# Nanobody recognition of an ArnR1-like winged helix protein

The target was an ArnR1-like winged helix-turn-helix domain-containing protein from the TACK group.

Target sequence: MKKYRSKLKIMSDMLSIIASEGRAGPTKIMYGANLSHERLVRYLNELEERGLIKEVKVEERSFYELTDKGSSFLTELRKLEAFAKAFGVEL

Starting nanobody, numbered sequentially along the chain: QVQLVESGGGLVQAGGSLRLSCAASERLSSLYALGWFRQAPGKEREFVAAIKVAGGSTDYADSVKGRFTISRDNNKNTISLQMNSLKPEDTAVYYCAAYGLFRRRYSAEEAAHWGQGTQVTVSS

Here is the predicted structure of the unmutated complex.
Amino acid sequence: MKKYRSKLKIMSDMLSIIASEGRAGPTKIMYGANLSHERLVRYLNELEERGLIKEVKVEERSFYELTDKGSSFLTELRKLEAFAKAFGVEL
Amino acid sequence: QVQLVESGGGLVQAGGSLRLSCAASERLSSLYALGWFRQAPGKEREFVAAIKVAGGSTDYADSVKGRFTISRDNNKNTISLQMNSLKPEDTAVYYCAAYGLFRRRYSAEEAAHWGQGTQVTVSS
């Protein structure tokens, strides 16, 4: 049975990929977070608008990095996920 | 699959103003950027202006800076081009373009979707 991820889980997956790489291009985020092109762009736009990631141009190519706010957000989200899991609840 | 429809073109005297609009079939939040190109008879299509969806940063061709203003309305899935102080050399077919993923600069080759164009004619 295929399970759909919550918006929050999708954002967590994307931020985790960026964190693990230091910076990540759109294609890496798309495949690593298992997103369609349309969903990738939509979530990148939202994360950037909320100040959780920033776009960095390197040799005219786009990459994304976590901001300080984004790093803090991911850290707190992982704590919440761990806490919920201890009670048998998956976020 | 994204459809773009331009409107607002027409005939105007030099020094006048026009406002072009471009309606997208999808939410603008599903696109990286949108912009305007123009093509005069016998010339190649040239960049006019673009706006990035996230954050709204803009870019303009030198020939239109200070005269043209690009804006977006995510709630209406439209972008607009306010064109002031129009000159005869602004005469062209104006095309709306959209970018699904950023690859490099706002070039015609990198645009993923195009509108049909709207004619702007500036008389002396």
């Amino acid at each position: 049975m295929k399970k759909y991820r919550s918006k929050l889980k999708i954002m967590s997956d994307m931020l985790s990929i960026i964190a693990s790489e230091g910076r990540a291009g759109p294609t890496k985020i798309m495949y690593g977070a298992n997103l369609s092109h349309e969903r990738l762009v939509r979530y990148l736009n939202e994360l950037e608008e909320r100040g959780l990631i920033k776009e960095v141009k390197v040799e005219e190519r786009s990459f994304y990095e976590l901001t300080d706010k984004g790093s803090s957000f991911l850290t707190e989200l992982r704590k919440l996920e761990a806490f919920a899991k201890a009670f048998g609840v998956e976020l | 699959q994204v459809q773009l429809v331009e409107s607002g073109g027409g005939l105007v005297q030099a020094g006048g103003s026009l406002r072009l609009s471009c309606a997208a079939s999808e939410r603008l939040s599903s696109l990286y950027a949108l912009g305007w190109f123009r093509q005069a008879p016998g010339k190649e299509r040239e960049f006019v202006a673009a706006i990035k969806v996230a954050g709204g940063s803009t870019d303009y061709a030198d020939s239109v800076k200070g005269r043209f203003t690009i804006s977006r309305d995510n709630n209406k899935n439209t972008i607009s081009l306010q064109m002031n102080s129009l000159k005869p050399e602004d005469t062209a077919v104006y095309y709306c373009a959209a970018y699904g993923l950023f690859r490099r600069r706002y070039s015609a080759e990198e645009a993923a979707h195009w509108g049909q164009g709207t004619q702007v004619t500036v008389s002396s």

All structures and binding effects were computed, not measured, and may be mistaken.

## The CDR1 tyrosine and the CDR3 loop

The first mutant carried Y32F in CDR1, and predicted affinity fell sharply. Y32 had rested against target E55 and hydrogen-bonded to it, whereas the mutant could not be placed reliably on the target. Phenylalanine lacks only the hydroxyl, which suggested that a polar group mattered beside this acidic residue.

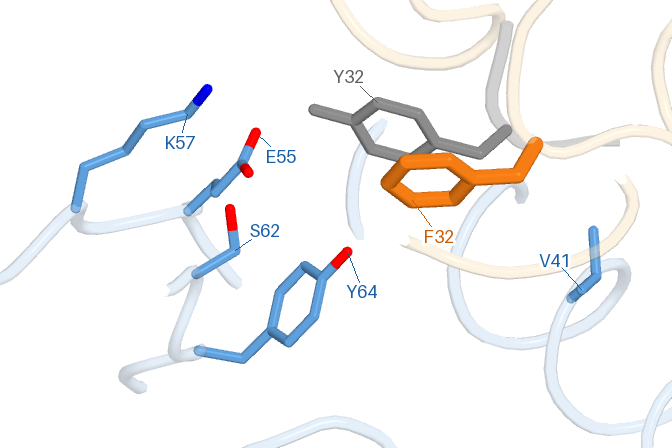
Y32F, with the old side chain in gray, the new one in orange, and target V41, E55, K57, S62 and Y64 in blue. Only one of the repeated predictions is pictured each time, with dashes for its possible hydrogen bonds; the text goes by what most predictions agree on, which may be fewer bonds.

With A112D in CDR3, predicted affinity fell. Neither residue made steady contact with the target, although nanobody L101 lost its packing against target V41. Any effect was presumably indirect.

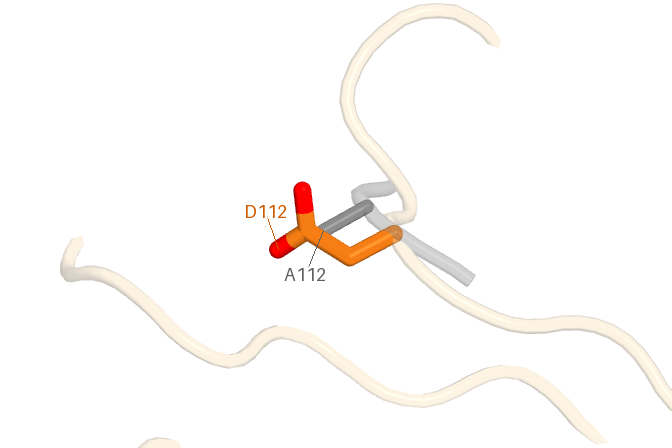
A112D, with no target residue near enough to be drawn.

S30T/V53T/L101D/R105I altered all three CDRs, and predicted affinity fell steeply. No dependable complex emerged. Three of the replaced residues had only grazed the target, but L101 had lain against its helical residues P26, H37 and V41. Burying a carboxylate on that largely nonpolar patch was a plausible cost, though it was not tested alone.

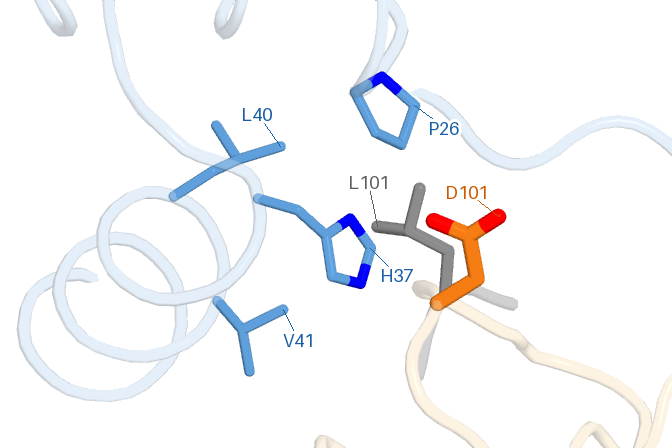
L101D beside target P26, H37, L40 and V41.

R103N in CDR3 left predicted affinity essentially unchanged. Arginine had brushed target E60 and R61, and asparagine lay just as loosely by K57 and E60, so little seemed to depend on this side chain at that stage. The starting nanobody remained the running best.

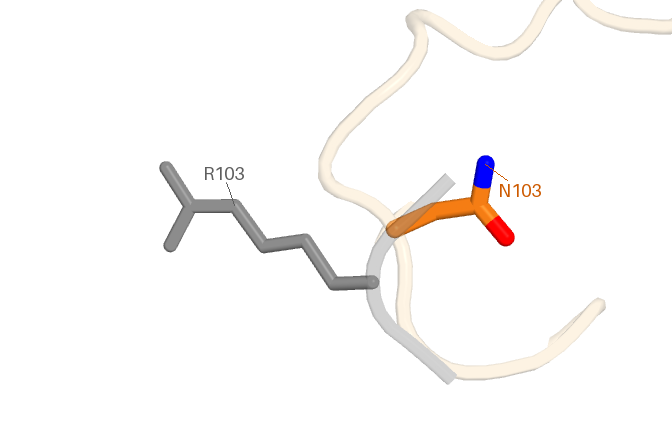
R103N, with no target residue within drawing range.

## The helical face and its acidic border

The next mutant combined S29Q/Y99W/L101P/F102W, and predicted affinity rose, making it the running best. F102 had leaned on the target's strand residues K57 and S62. W102 lay instead among the helices, against P26, M30, H37 and L40, and hydrogen-bonded to T27. An indole offers both a broad nonpolar face and a hydrogen-bond donor, which may explain the fit. Beside it, P101 kept leucine's contacts with target P26 and V41, though not H37.

In CDR1, Q29 preserved a backbone hydrogen bond to target N45, while W99 in CDR3 made no lasting contact. The new arrangement also brought nanobody R27 and R103 near the like charges of target R42 and K57, respectively. Credit could not be divided among the four substitutions.

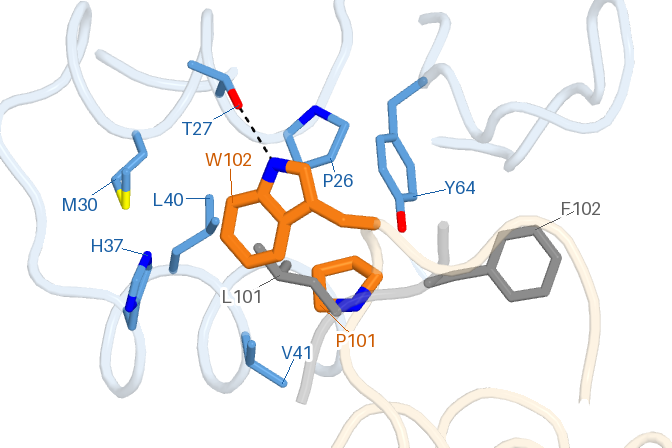
F102W and L101P with target P26, T27, M30, H37, L40, V41 and Y64.

On this background, Y32H left predicted affinity about level. Histidine gave up tyrosine's packing and hydrogen bond with target E55 and only skimmed V41, N45, E55 and Y64. Nanobody R103 gained a backbone hydrogen bond to target K57, which may have compensated. A polar ring may also have suited the site better than phenylalanine had, though the backgrounds differed. Tyrosine was retained.

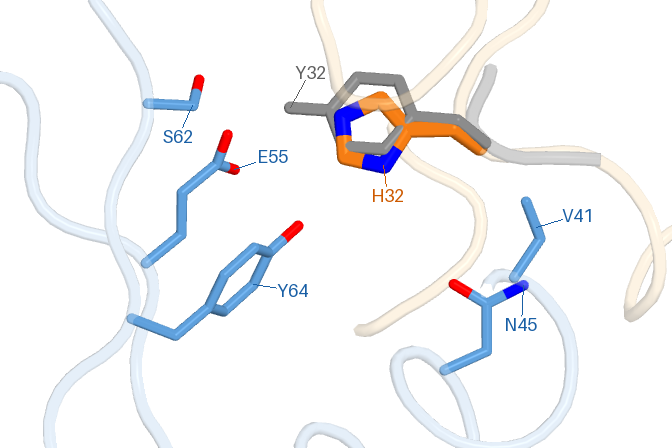
Y32H with target V41, N45, E55, S62 and Y64.

A54G removed a methyl group from CDR2, and predicted affinity rose. Alanine had pressed against target N45 and E48, whereas glycine made only glancing contact there. Nanobody Y32 now rested on target L44 instead of E55 and hydrogen-bonded to E48 and Y64, while nanobody S30 lost a hydrogen bond to target E38. The extra room seemed to let the tyrosine engage both its ring and its hydroxyl more favorably. This mutant became the running best.

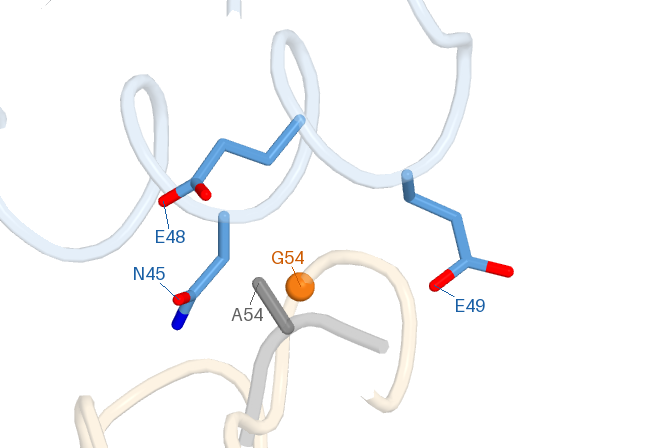
A54G beside target N45, E48 and E49.

P101L restored the original leucine, and predicted affinity fell sharply. Proline had covered target P26, V41 and L44, but leucine packed only against H37. Nanobody Y32 also lost its new contacts with target L44, E48 and Y64 and returned to E55. The compact, rigid proline probably supported a fit on which the neighboring loop had come to depend.

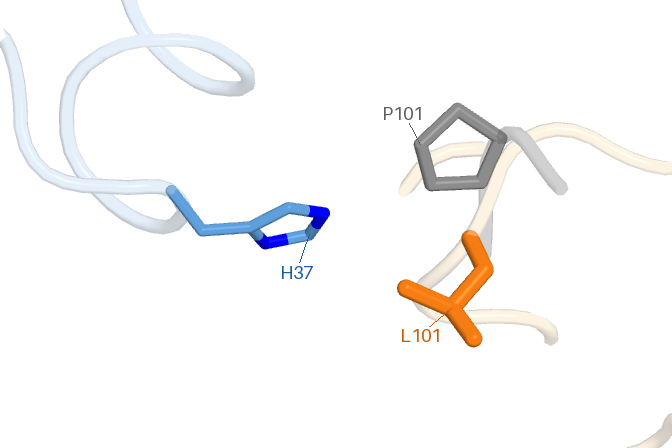
P101L near target H37, with the previous nanobody superimposed on the new pose.

With Y32Q/G54D/G55R/R104K, predicted affinity fell far, and no trustworthy binding mode was found. The substitutions removed the tyrosine ring, put a carboxylate near target E48 and E49, and enlarged G55, whose backbone had hydrogen-bonded to E49. They also replaced R104, which had contacted target K57 and E60. Crowding and charge repulsion at position 54 were possible causes among several.

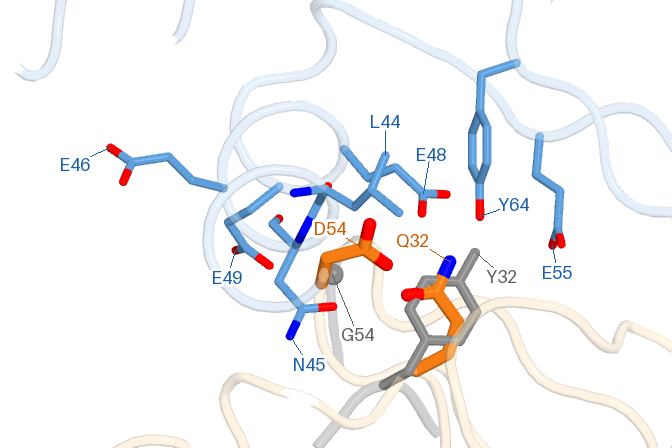
Y32Q and G54D, overlaid on the earlier pose, with target L44, N45, E46, E48, E49, E55 and Y64.

Y32I/V53Y/G55L/R104K also brought a large fall in predicted affinity. Isoleucine could not reproduce tyrosine's hydrogen bonds and scarcely reached target L44, and Y53 touched target N45 more lightly than valine had. L55 put a nonpolar side chain against target E48 and E49 in place of glycine's backbone hydrogen bond. K104 lost the backbone bond to target K57 and lay near positively charged R61.

Elsewhere, nanobody Q29 and R103 lost their backbone hydrogen bonds, and framework R72 lost its salt bridge to target E49. The polar network appeared to have loosened broadly, with no single substitution identifiable as the cause.

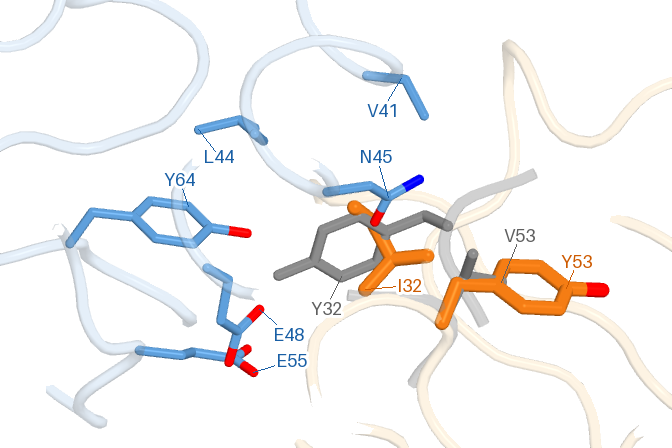
Y32I and V53Y with target V41, L44, N45, E48, E55 and Y64.

When W102M was tried alone, predicted affinity fell. Methionine packed against target P26, T27 and M30, but lacked tryptophan's contacts with H37 and L40 and its hydrogen bond to T27. Its neighbors suffered too: P101 left target P26, and R103 lost hydrogen bonds to target K57 and S62. A flexible nonpolar chain seemed an incomplete replacement for the indole.

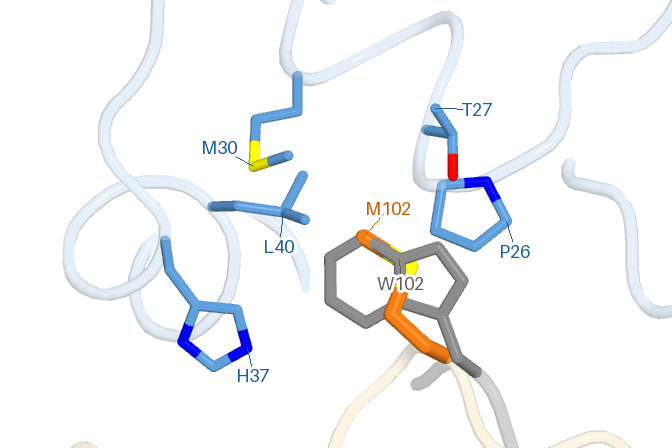
W102M among target P26, T27, M30, H37 and L40.

For Q29E/Y32W/G54D/P101S, predicted affinity fell steeply. The mutant had no reliable placement, so only the old contacts offered clues. Two acidic groups had been added near a helix bearing several glutamates, a larger ring had replaced the hydrogen-bonding tyrosine, and serine offered little to the nonpolar patch under proline. Any of these could have contributed.

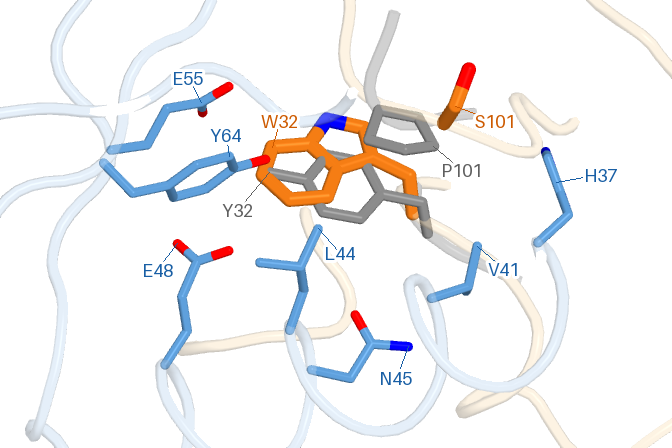
Y32W and P101S, overlaid on the earlier pose, with target H37, V41, L44, N45, E48, E55 and Y64.

## The CDR1 backbone and the strand edge

With L31I/R105G/S107T/A112D, predicted affinity rose, and all four substitutions passed into the running best. I31 kept leucine's backbone hydrogen bond to target N45. G105 gave up a faint contact with target E60, positions 107 and 112 still had no steady partner, and nanobody R104 lost its backbone bond to target K57. These contacts did not explain the gain. A112D had been unfavorable alone in the starting nanobody, so its cost was either outweighed or dependent on context.

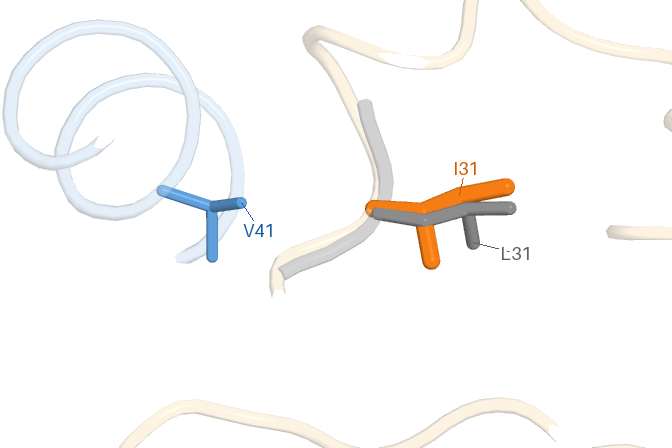
L31I beside target V41.

Q29M followed, and predicted affinity fell sharply. Glutamine had made a backbone hydrogen bond with target N45, and the methionine mutant gave no credible complex. Since serine had supported that bond too, a neutral polar side chain may be preferred here, although the contact alone did not account for so large an effect.

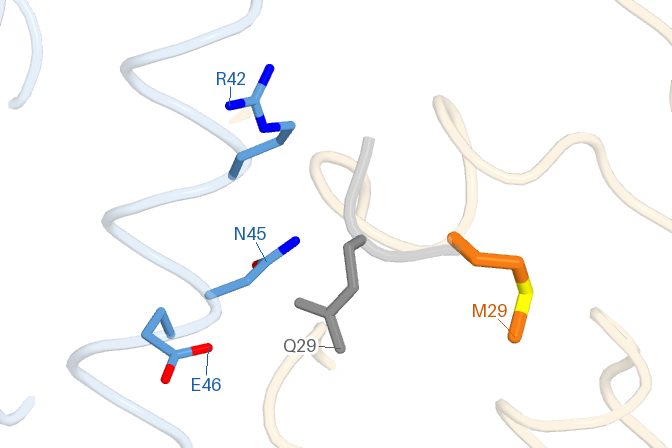
Q29M, overlaid on the earlier pose, with target R42, N45 and E46.

R103K preserved the positive charge, and predicted affinity fell. By now arginine formed a salt bridge with target E55 and a hydrogen bond with S62. Lysine made neither, yet stayed close to the like charge of target K57, and nanobody Y32 lost its packing on target L44. The branched guanidinium group probably served both partners better. It had lacked those bonds in the starting design, which could explain why asparagine was tolerated then.

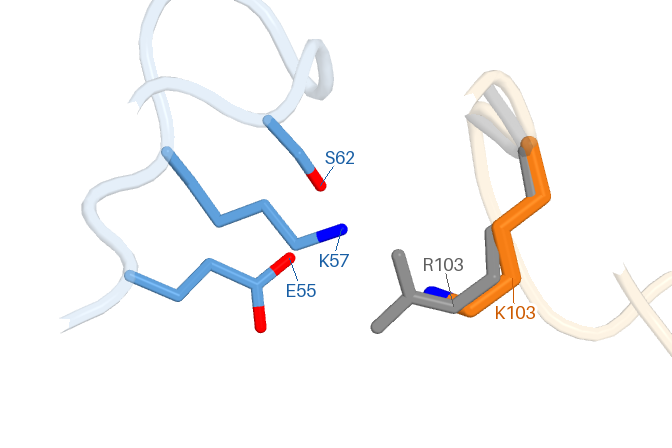
R103K with target E55, K57 and S62.

With L28V/S30N/G54Y/R103Y, predicted affinity fell a long way, and the complex could not be modelled with confidence. L28 and S30 had touched the target only lightly. Likelier causes, though neither was isolated, were the bulky ring at position 54, where even alanine had been less favorable than glycine, and the loss of arginine's bonds to target E55 and S62.

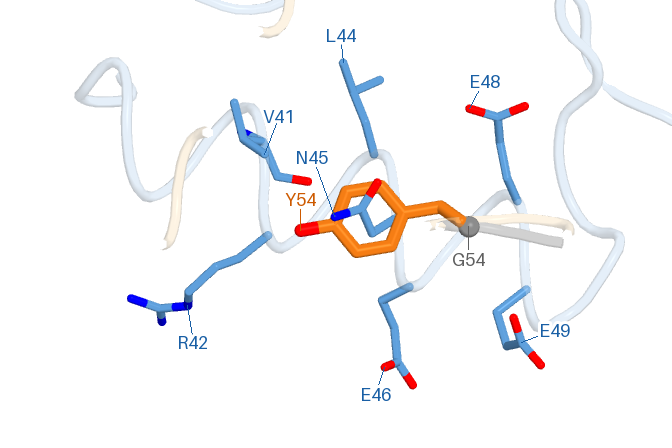
G54Y, overlaid on the earlier pose, with target V41, R42, L44, N45, E46, E48 and E49.

## The interface as a whole

The best design carried S29Q/L31I/A54G/Y99W/L101P/F102W/R105G/S107T/A112D. Its predicted affinity was far above that of the starting nanobody, and its interface was modelled with confidence.

Final sequence: QVQLVESGGGLVQAGGSLRLSCAASERLQSIYALGWFRQAPGKEREFVAAIKVGGGSTDYADSVKGRFTISRDNNKNTISLQMNSLKPEDTAVYYCAAWGPWRRGYTAEEADHWGQGTQVTVSS

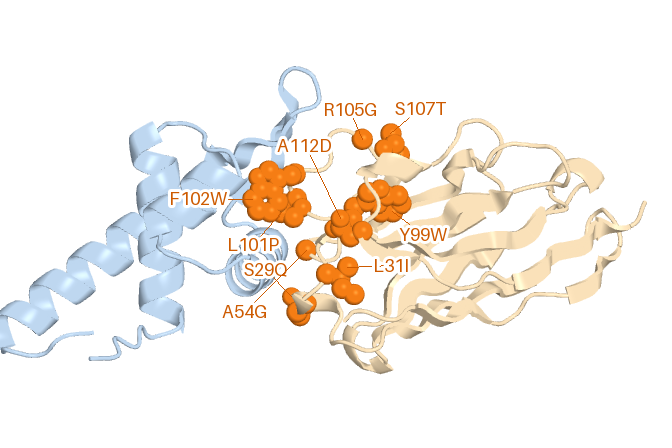
The final complex, with the target in pale blue, the nanobody in pale orange, and side chains that differ from the start as orange spheres.

On the target's nonpolar helical face, the predictions favored a compact proline at nanobody position 101, against P26, V41 and L44, and a tryptophan at 102, spanning P26, M30, H37 and L40 and hydrogen-bonding to T27. Position 32 was best served by a polar aromatic ring. Tyrosine there linked target L44, E48 and Y64, and histidine was tolerated in an earlier background.

Around target N45 and E49, they favored close backbone approach, with hydrogen bonds from nanobody positions 29, 31 and 55, a neutral polar residue at 29, and glycine at 54 and probably 55. The target's acidic border was matched by basic nanobody residues: K52 paired with E48 and E55, R72 with E49, and R103 with E55.

The predictions argued against phenylalanine at 32, methionine at 29 or 102, lysine at 103, and a return to leucine at 101. Bulky or charged residues at 54 and 55 and polar residues at 101 also appeared best avoided, although that evidence came only from combined substitutions.